# Design review of a minibinder against a Chloroflexota N-acetyltransferase

Target N-acetyltransferase: MGLLLHQQLETDRTLVTPLASEIAQGMIDRDGTLLEKESRLRFPQPFQVPPMMDDFLPAVIQRLQYQPEQVGWWDWLFFDKATRNVLGSIGVGGPPDEAGGVGMAYSVYSHYENQGYTKEAALAVTDWILARSRCE

Starting binder: PPDRDGDFYVWFRAPDGDRHVLKVRAPDPDAARAEARRQAAEEDLDDLRIAAVAELDEAENTLHLILD

In silico complex, binder last:
């Protein structure tokens, strides 16, 4: 099993996937060629980590190492369905707190701004969150 | 200022699991729920329970979700 994208959410234009530890490590290493080969995703040339995400990469790896069942409650990538170009990222602030609160922040690479991609992907992640909450 | 409203999404819980979400303007999450219930009557959603409300901050690119 290589660098595979598993839990993909689908929107009108995008696929949205939790950031896997192996992908996060490849971003830390700035190894865009390996990332593209193993994930089949396309990143900017020259390689740039998605906006907002760089500071969180070590934490994502650590969190998934200690609590692998929390996949989806931290960072996500979203990419174009047709081109597989990575568009941006969504950061979730962990599982709901005692008041049921969940924080999310999102960004796109600059030339994808103002096209509604982040809202589209954030709504999909919210749908995913709500589906988990219904098990209660 | 007369416009103290923010943008909210309000999700309704559907038996089939389909997305039913309304975008409303309101001053706070409770007011957003009330406005969403008012609009729900016009959208044939009045029998559904509210599942969550989220406040959007487009300037900060953040969304604060509260699960009901």
């Amino acid at each position: 099993m290589g660098l595979l994208l598993h839990q993909q959410l689908e929107t009108d234009r995008t696929l949205v996937t939790p950031l896997a530890s192996e992908i996060a490590q490849g971003m830390i290493d700035r190894d865009g060629t390996l990332l593209e080969k193993e994930s089949r995703l396309r990143f900017p040339q020259p390689f740039q980590v998605p906006p907002m995400m760089d500071d969180f990469l070590p934490a994502v790896i650590q969190r998934l190492q200690y609590q692998p069942e929390q996949v989806g409650w931290w960072d996500w990538l979203f990419f174009d369905k047709a081109t597989r170009n990575v568009l941006g990222s969504i950061g979730v602030g962990g599982p709901p707190d005692e008041a049921g609160g969940v924080g999310m922040a999102y960004s796109v690479y600059s030339h994808y701004e103002n096209q509604g991609y982040t809202k589209e992907a954030a709504l999909a992640v919210t749908d995913w969150i709500l589906a988990r909450s219904r098990c209660e | 200022p007369p416009d103290r409203d923010g943008d909210f999404y309000v999700w309704f819980r559907a038996p089939d699991g389909d997305r039913h979400v309304l975008k409303v303007r309101a001053p706070d999450p409770d007011a957003a729920r009330a406005e969403a219930r008012r609009q729900a009557a016009e959208e044939d959603l009045d029998d559904l329970r509210i599942a969550a409300v989220a406040e959007l901050d487009e300037a900060e690119n953040t969304l604060h979700l509260i699960l009901d």

All structures and binding changes here were computed from modelled interfaces, not measured.

## The binder's fourth strand and adjoining sheet

Round 1 put glutamate in place of the binder's Gly17, arginine in place of Asn61 and asparagine in place of Leu67. The variant was expected to bind far less tightly than the starting design, which remained the template, the best design so far. Arg61 gained a salt bridge to target Glu113, but Asn67 lost the leucine's packing against target Pro96 and Ile129 and its backbone hydrogen bond to Gly100, probably loosening that end of the strand.

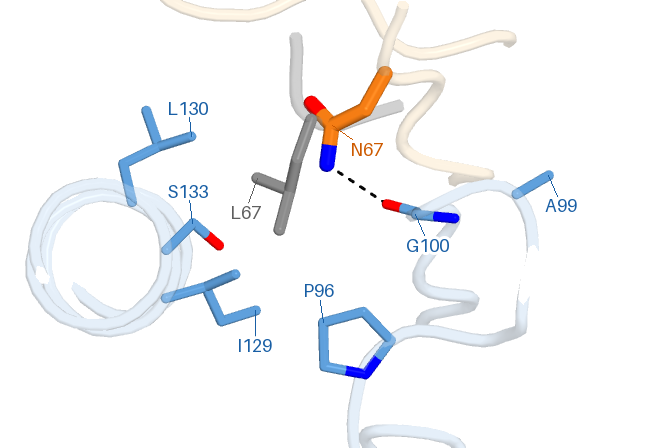
Asparagine in place of Leu67 near target Pro96, Gly100 and Ile129, with the old side chain gray, the new orange and target residues blue. These views use one predicted model apiece and draw its polar contacts as dashes; a bond that most other predictions lack is treated as absent in the text.

Round 2 tried lysine in place of Arg13, glutamate in place of Ala52, phenylalanine in place of Leu65 and leucine in place of Ile66. The replacements seemed to hurt predicted binding badly, leaving no reliable pose. Phenylalanine may have crowded the leucine's site among target Val102, Thr126 and Ile129.

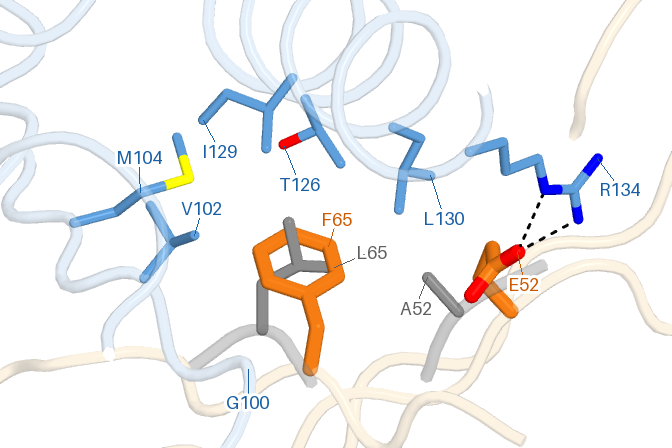
Phenylalanine in place of Leu65 and glutamate in place of Ala52, near target Val102 and Leu130.

In round 3, with phenylalanine in place of Tyr9, glutamate in place of Lys23, tryptophan in place of Leu56 and glutamine in place of Ile66, the modelled binder held the target more firmly and became the template. Where Leu56 had made no lasting contact, the larger Trp56 lay against target Tyr106, Thr118, Lys119 and Ala122 and hydrogen-bonded to Tyr106. Glu23 paired with the opposite charge of target Lys119, Gln66 bonded to the target's Ala99 backbone, and Phe9 kept the tyrosine's contacts. Together these gains apparently outweighed Leu67 losing contact with target Ile129.

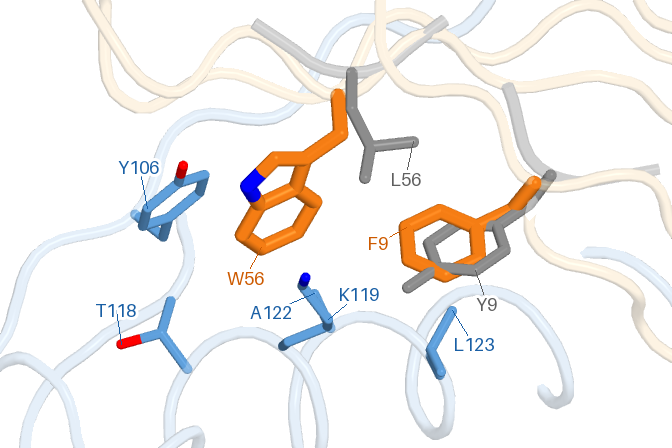
Tryptophan in place of Leu56 and phenylalanine in place of Tyr9, near target Tyr106, Lys119 and Leu123.

Round 4 introduced arginine in place of Asp18, glutamate in place of Ala31 and valine in place of Ala54. This variant was predicted to bind more tightly still and became the template. Only Val54 reached the target, adding nonpolar bulk against Thr126, though its contribution was not isolated. Binder Trp11 switched its hydrogen bond from target Asp127 to Thr126, and binder Arg13 gained one to the target's Leu130 backbone.

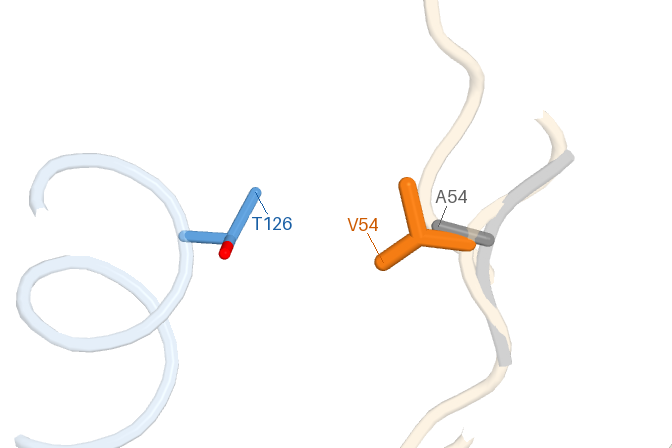
Valine in place of Ala54, beside target Thr126.

Round 5 put isoleucine in place of Thr62, phenylalanine in place of Leu65 and asparagine in place of Leu67. The change appeared very damaging in the prediction. No dependable pose emerged, perhaps because both leucines had anchored the pairing with the target's strand at Gly100 and Val102.

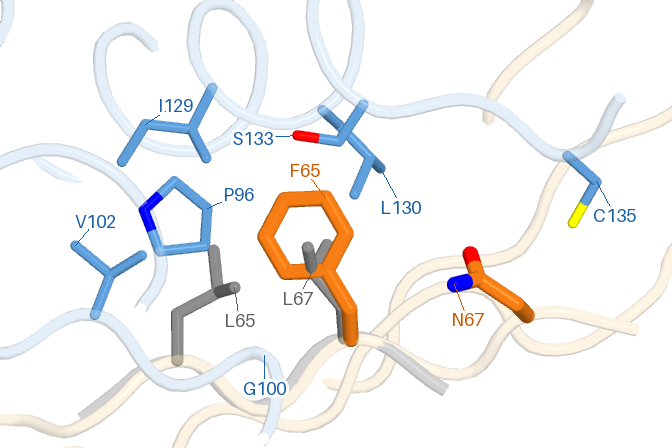
Phenylalanine in place of Leu65 and asparagine in place of Leu67, overlaid on the earlier pose near target Pro96 and Val102.

In round 6, with glutamine in place of Arg13, arginine in place of Glu23, aspartate in place of Glu58 and valine in place of Leu63, the modelled binder held less firmly than the round 4 template. Arg23 set a like charge beside target Lys119, although Asp58 supplied a new salt bridge to it. The shorter Val63 no longer reached target Ala122, and Gln13 lost the bond to target Leu130.

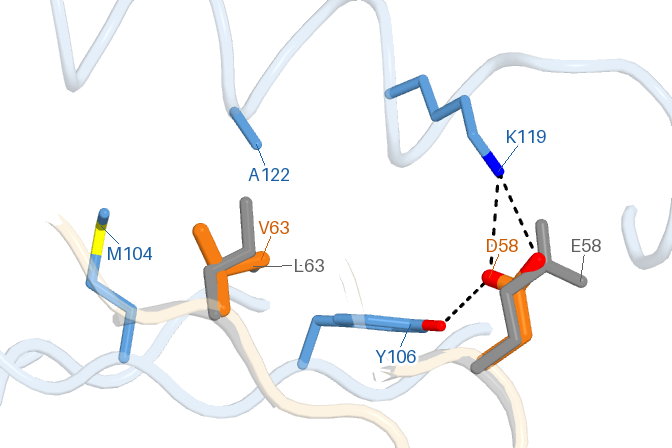
Valine in place of Leu63 and aspartate in place of Glu58, near target Tyr106, Lys119 and Ala122.

Round 7 used valine in place of Arg19, aspartate in place of Asn61 and valine in place of Leu63. Binding was expected to be far weaker than the template's. Asp61 preserved the asparagine's contacts, so the likelier costs were Val19 giving up the salt bridge to target Asp127 and Val63 again falling short of target Ala122.

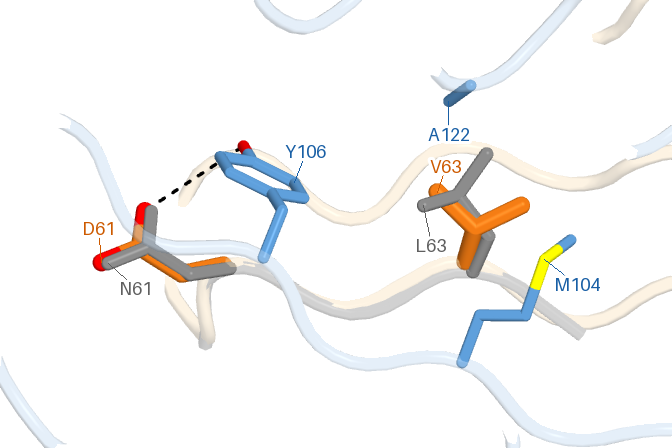
Valine in place of Leu63 and aspartate in place of Asn61, near target Met104, Tyr106 and Ala122.

Round 8 tried tyrosine in place of Phe9, glutamine in place of Leu65 and tyrosine in place of Leu67. These seemed to harm predicted binding severely, and the pose became uncertain. Polar glutamine was plausibly a poor partner for the target's hydrophobic Val102 and Ile129.

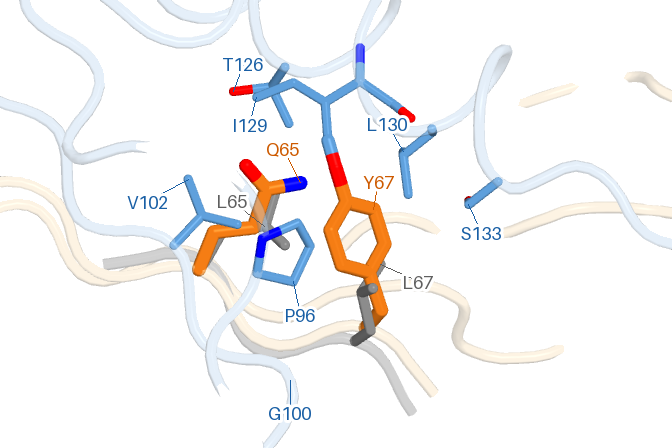
Glutamine in place of Leu65 and tyrosine in place of Leu67, near target Pro96, Val102 and Ile129.

## The target's helix and neighbouring strand

In round 9, with serine in place of Trp11, isoleucine in place of Arg19 and serine in place of Gln66, the binder's predicted hold weakened. Trp11 had covered target Leu123, Asp127 and Leu130, whereas the small serine only grazed Leu130. Ile19 still met that target leucine but had no charge to offer Asp127.

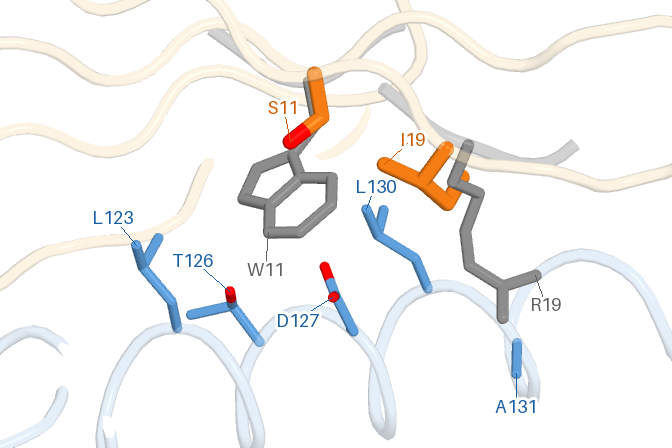
Isoleucine in place of Arg19 and serine in place of Trp11, near target Leu123, Asp127 and Leu130.

Round 10 combined isoleucine in place of Arg19, alanine in place of Glu23, aspartate in place of Glu58 and isoleucine in place of Asn61. The variant was predicted to bind far less tightly and could not be placed reliably. Removing the salt-bridge partners of both target Lys119 and Asp127 may have contributed.

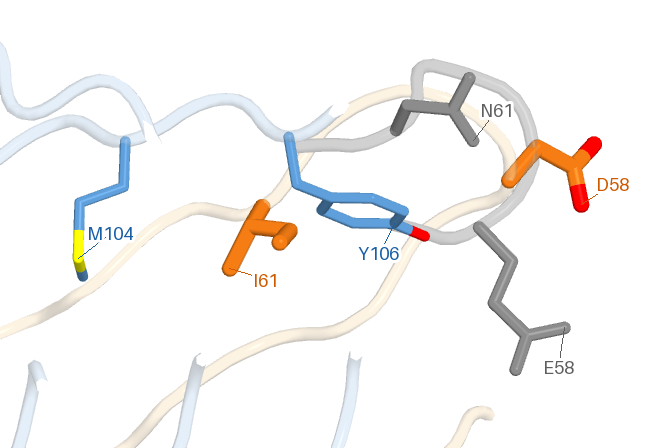
Isoleucine in place of Asn61 and aspartate in place of Glu58, overlaid on the earlier pose near target Met104 and Tyr106.

Round 11 put methionine in place of Trp11, aspartate in place of Trp56, glutamate in place of Asn61 and methionine in place of His64. The set seemed to hurt computed binding greatly. Asp56 still hydrogen-bonded to target Tyr106 but lost all the tryptophan's packing, while Met11 rested only on target Thr126. The broad ring surfaces were probably worth more than Met64's new contact with target Gly103.

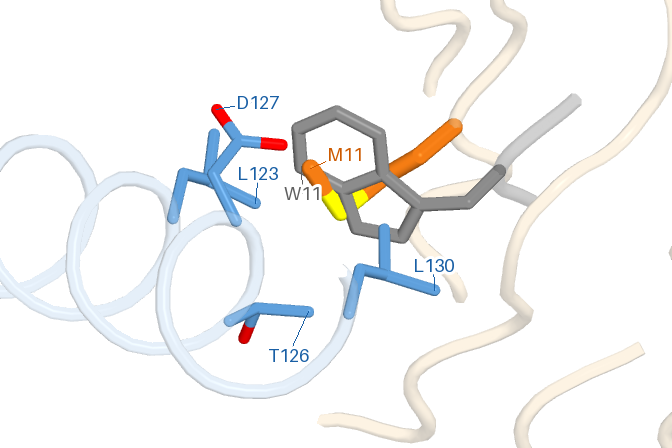
Methionine in place of Trp11, near target Leu123, Thr126 and Leu130.

In round 12, with aspartate in place of Asn61, isoleucine in place of His64, arginine in place of Leu65 and arginine in place of Gln66, the modelled binder held far less firmly. No trustworthy pose remained, possibly because the old one would have buried Arg65's charge beside target Val102 and Ile129.

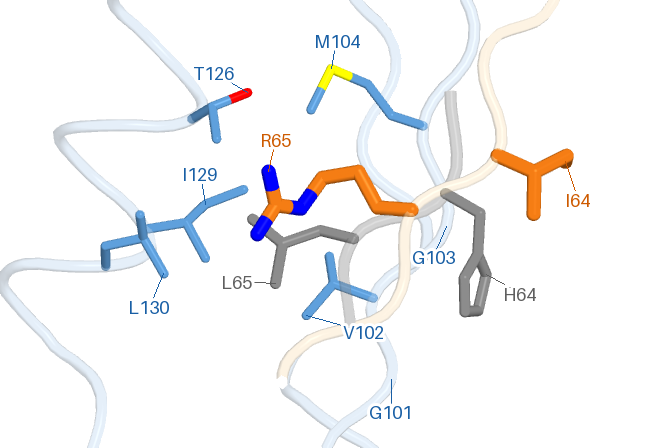
Arginine in place of Leu65 and isoleucine in place of His64, near target Val102, Gly103 and Ile129.

Round 13 introduced tyrosine in place of Trp11, asparagine in place of Arg13, alanine in place of Val21 and leucine in place of Asn61. Much weaker binding was expected. Without a credible pose the cause stayed unclear, though the smaller Tyr11 and Asn13 may have covered less of the target's helix.

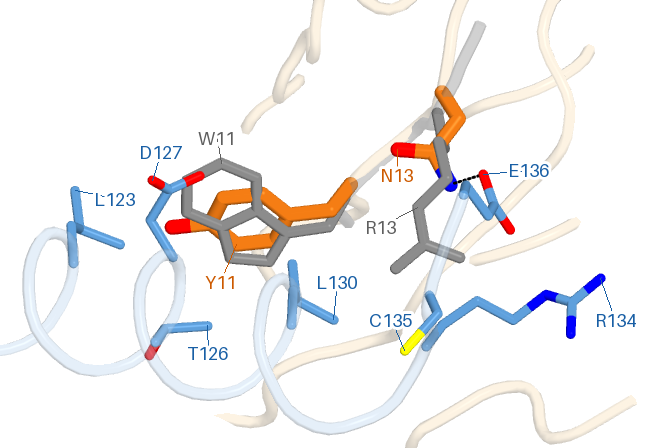
Tyrosine in place of Trp11 and asparagine in place of Arg13, near target Asp127, Leu130 and Arg134.

Round 14 tried tyrosine in place of Phe9, glutamate in place of Arg19, histidine in place of Leu63 and arginine in place of Leu67. The change looked highly harmful in the prediction, which left the pose unresolved. Glu19 may have repelled target Asp127, while two nonpolar strand contacts turned polar.

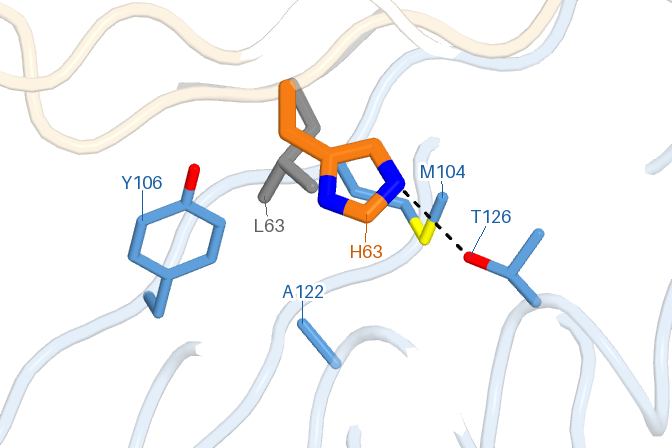
Histidine in place of Leu63, near target Met104, Tyr106 and Ala122.

## The strand pairing around target Met104

In round 15, with histidine in place of Arg13, glycine in place of Ala52, phenylalanine in place of Asn61 and serine in place of Leu63, the modelled binder held less firmly. The backbone pairing survived, but Phe61 lost the asparagine's side-chain contacts with target Tyr106. Ser63 gained a hydrogen bond to that tyrosine while giving up packing against target Met104 and Ala122, apparently a poor trade.

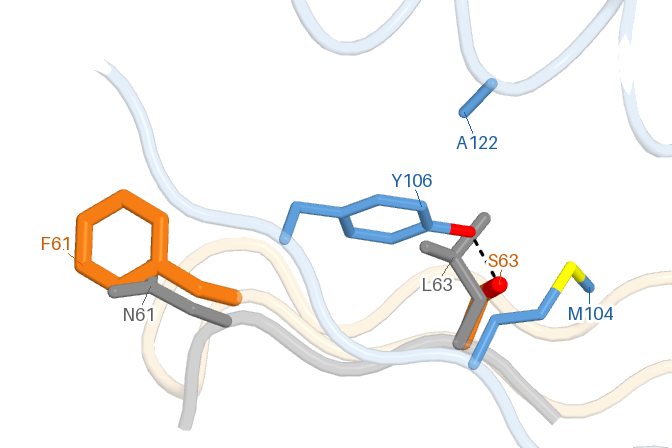
Serine in place of Leu63 and phenylalanine in place of Asn61, near target Met104, Tyr106 and Ala122.

Round 16 used valine in place of Thr62, leucine in place of His64 and tyrosine in place of Gln66. The variant was predicted to bind far less tightly. Val62 only brushed target Ala105, and Tyr66 lost the hydrogen bond to target Ala99. These modest losses did not fully explain so large a drop.

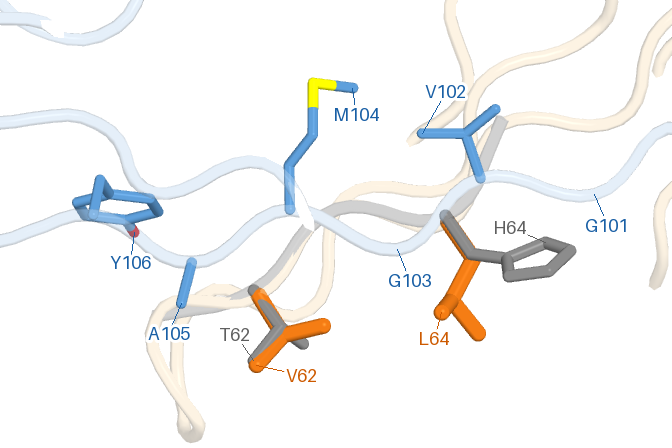
Valine in place of Thr62 and leucine in place of His64, near target Gly103 and Ala105.

Round 17 put leucine in place of Glu58, leucine in place of Asn61 and methionine in place of Leu63. This seemed to hurt modelled binding. The strand slipped by two residues: binder Ala59, Leu61 and Met63 now paired with target Tyr106, Met104 and Val102, displacing binder Leu65 toward target Pro96. Side chains thus appeared to decide how the backbones aligned.

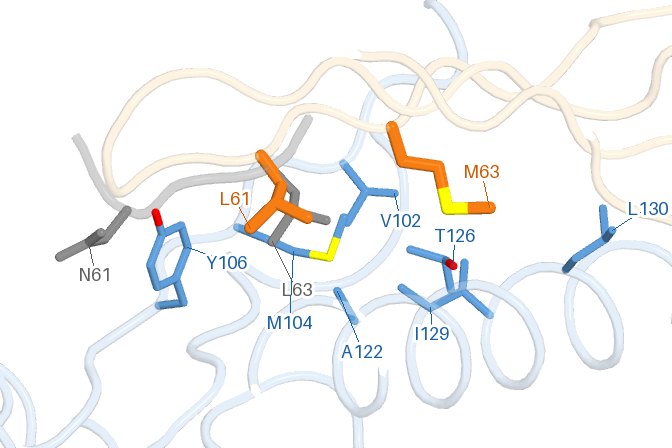
Methionine in place of Leu63 and leucine in place of Asn61 near target Val102 and Met104, with the old binder overlaid on the new pose.

In round 18, with threonine in place of Arg13, arginine in place of Ala52, serine in place of Thr62 and histidine in place of Leu63, the predicted hold was far weaker. As in round 14, His63 came with an uncertain pose, suggesting, without proving, a poor fit between target Met104 and Ala122.

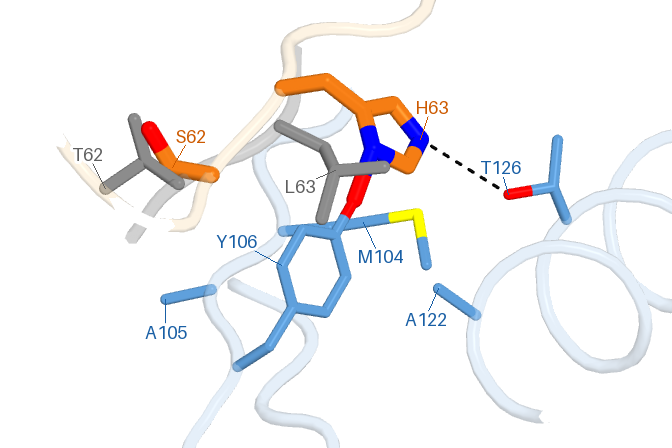
Histidine in place of Leu63 and serine in place of Thr62, near target Met104, Ala105 and Ala122.

Round 19 combined glycine in place of Asn61, valine in place of Leu65 and valine in place of Gln66. The variant was expected to bind less tightly than the template. Gly61 and Val65 kept their backbone bonds but lost their packing, the former against target Tyr106 and the latter against target Val102, Thr126 and Ile129, presumably for lack of reach. Val66 dropped the bond to target Ala99.

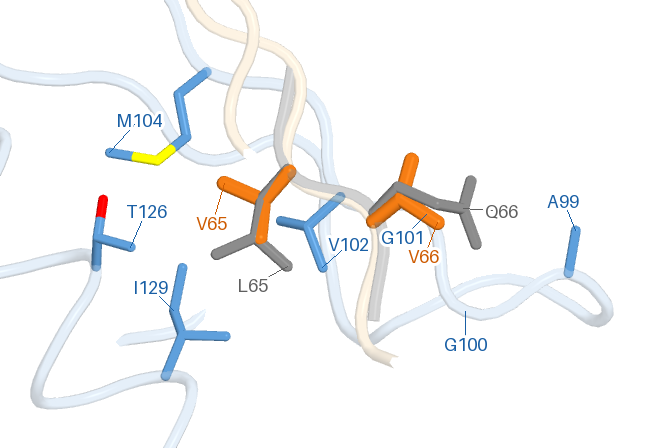
Valine in place of both Leu65 and Gln66, near target Ala99, Val102 and Ile129.

## The whole interface

The best design was the round 4 template, which carried the replacements from rounds 3 and 4 and was predicted to bind far more tightly than the start, in a confidently modelled pose.

Final binder: PPDRDGDFFVWFRAPDGRRHVLEVRAPDPDEARAEARRQAAEEDLDDLRIAAVVEWDEAENTLHLQLD

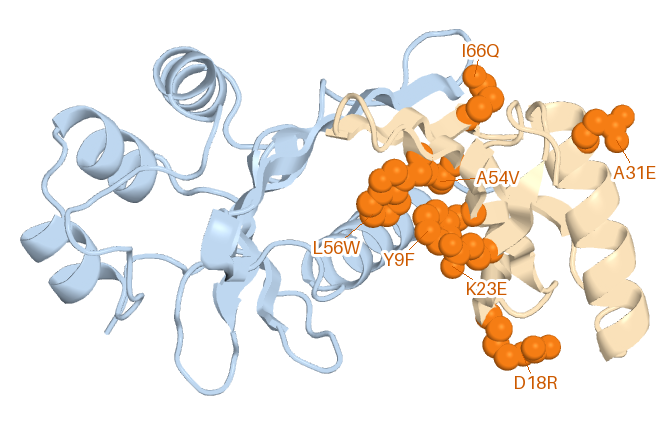
The final complex, with the target pale blue, the binder pale orange and side chains that differ from the start as orange spheres.

The predictions favored a binder strand paired through positions 61, 63, 65 and 67 with target Tyr106, Met104, Val102 and Gly100. They preferred hydrogen-bonding asparagine at 61 and leucine at the other three, supported by Thr62 and Gln66. Against the target's helix, they favored aromatic Phe9, Trp11 and Trp56, compact Val54 and long Arg13, with Arg19 and Glu23 complementing the charges of target Asp127 and Lys119.

Because replacements always came in groups, each preference remained an inference. The predictions argued against shorter, bulkier or polar substitutes for the strand's leucines, especially Leu65, against shrinking either tryptophan, and against removing or reversing the charges in the two salt bridges.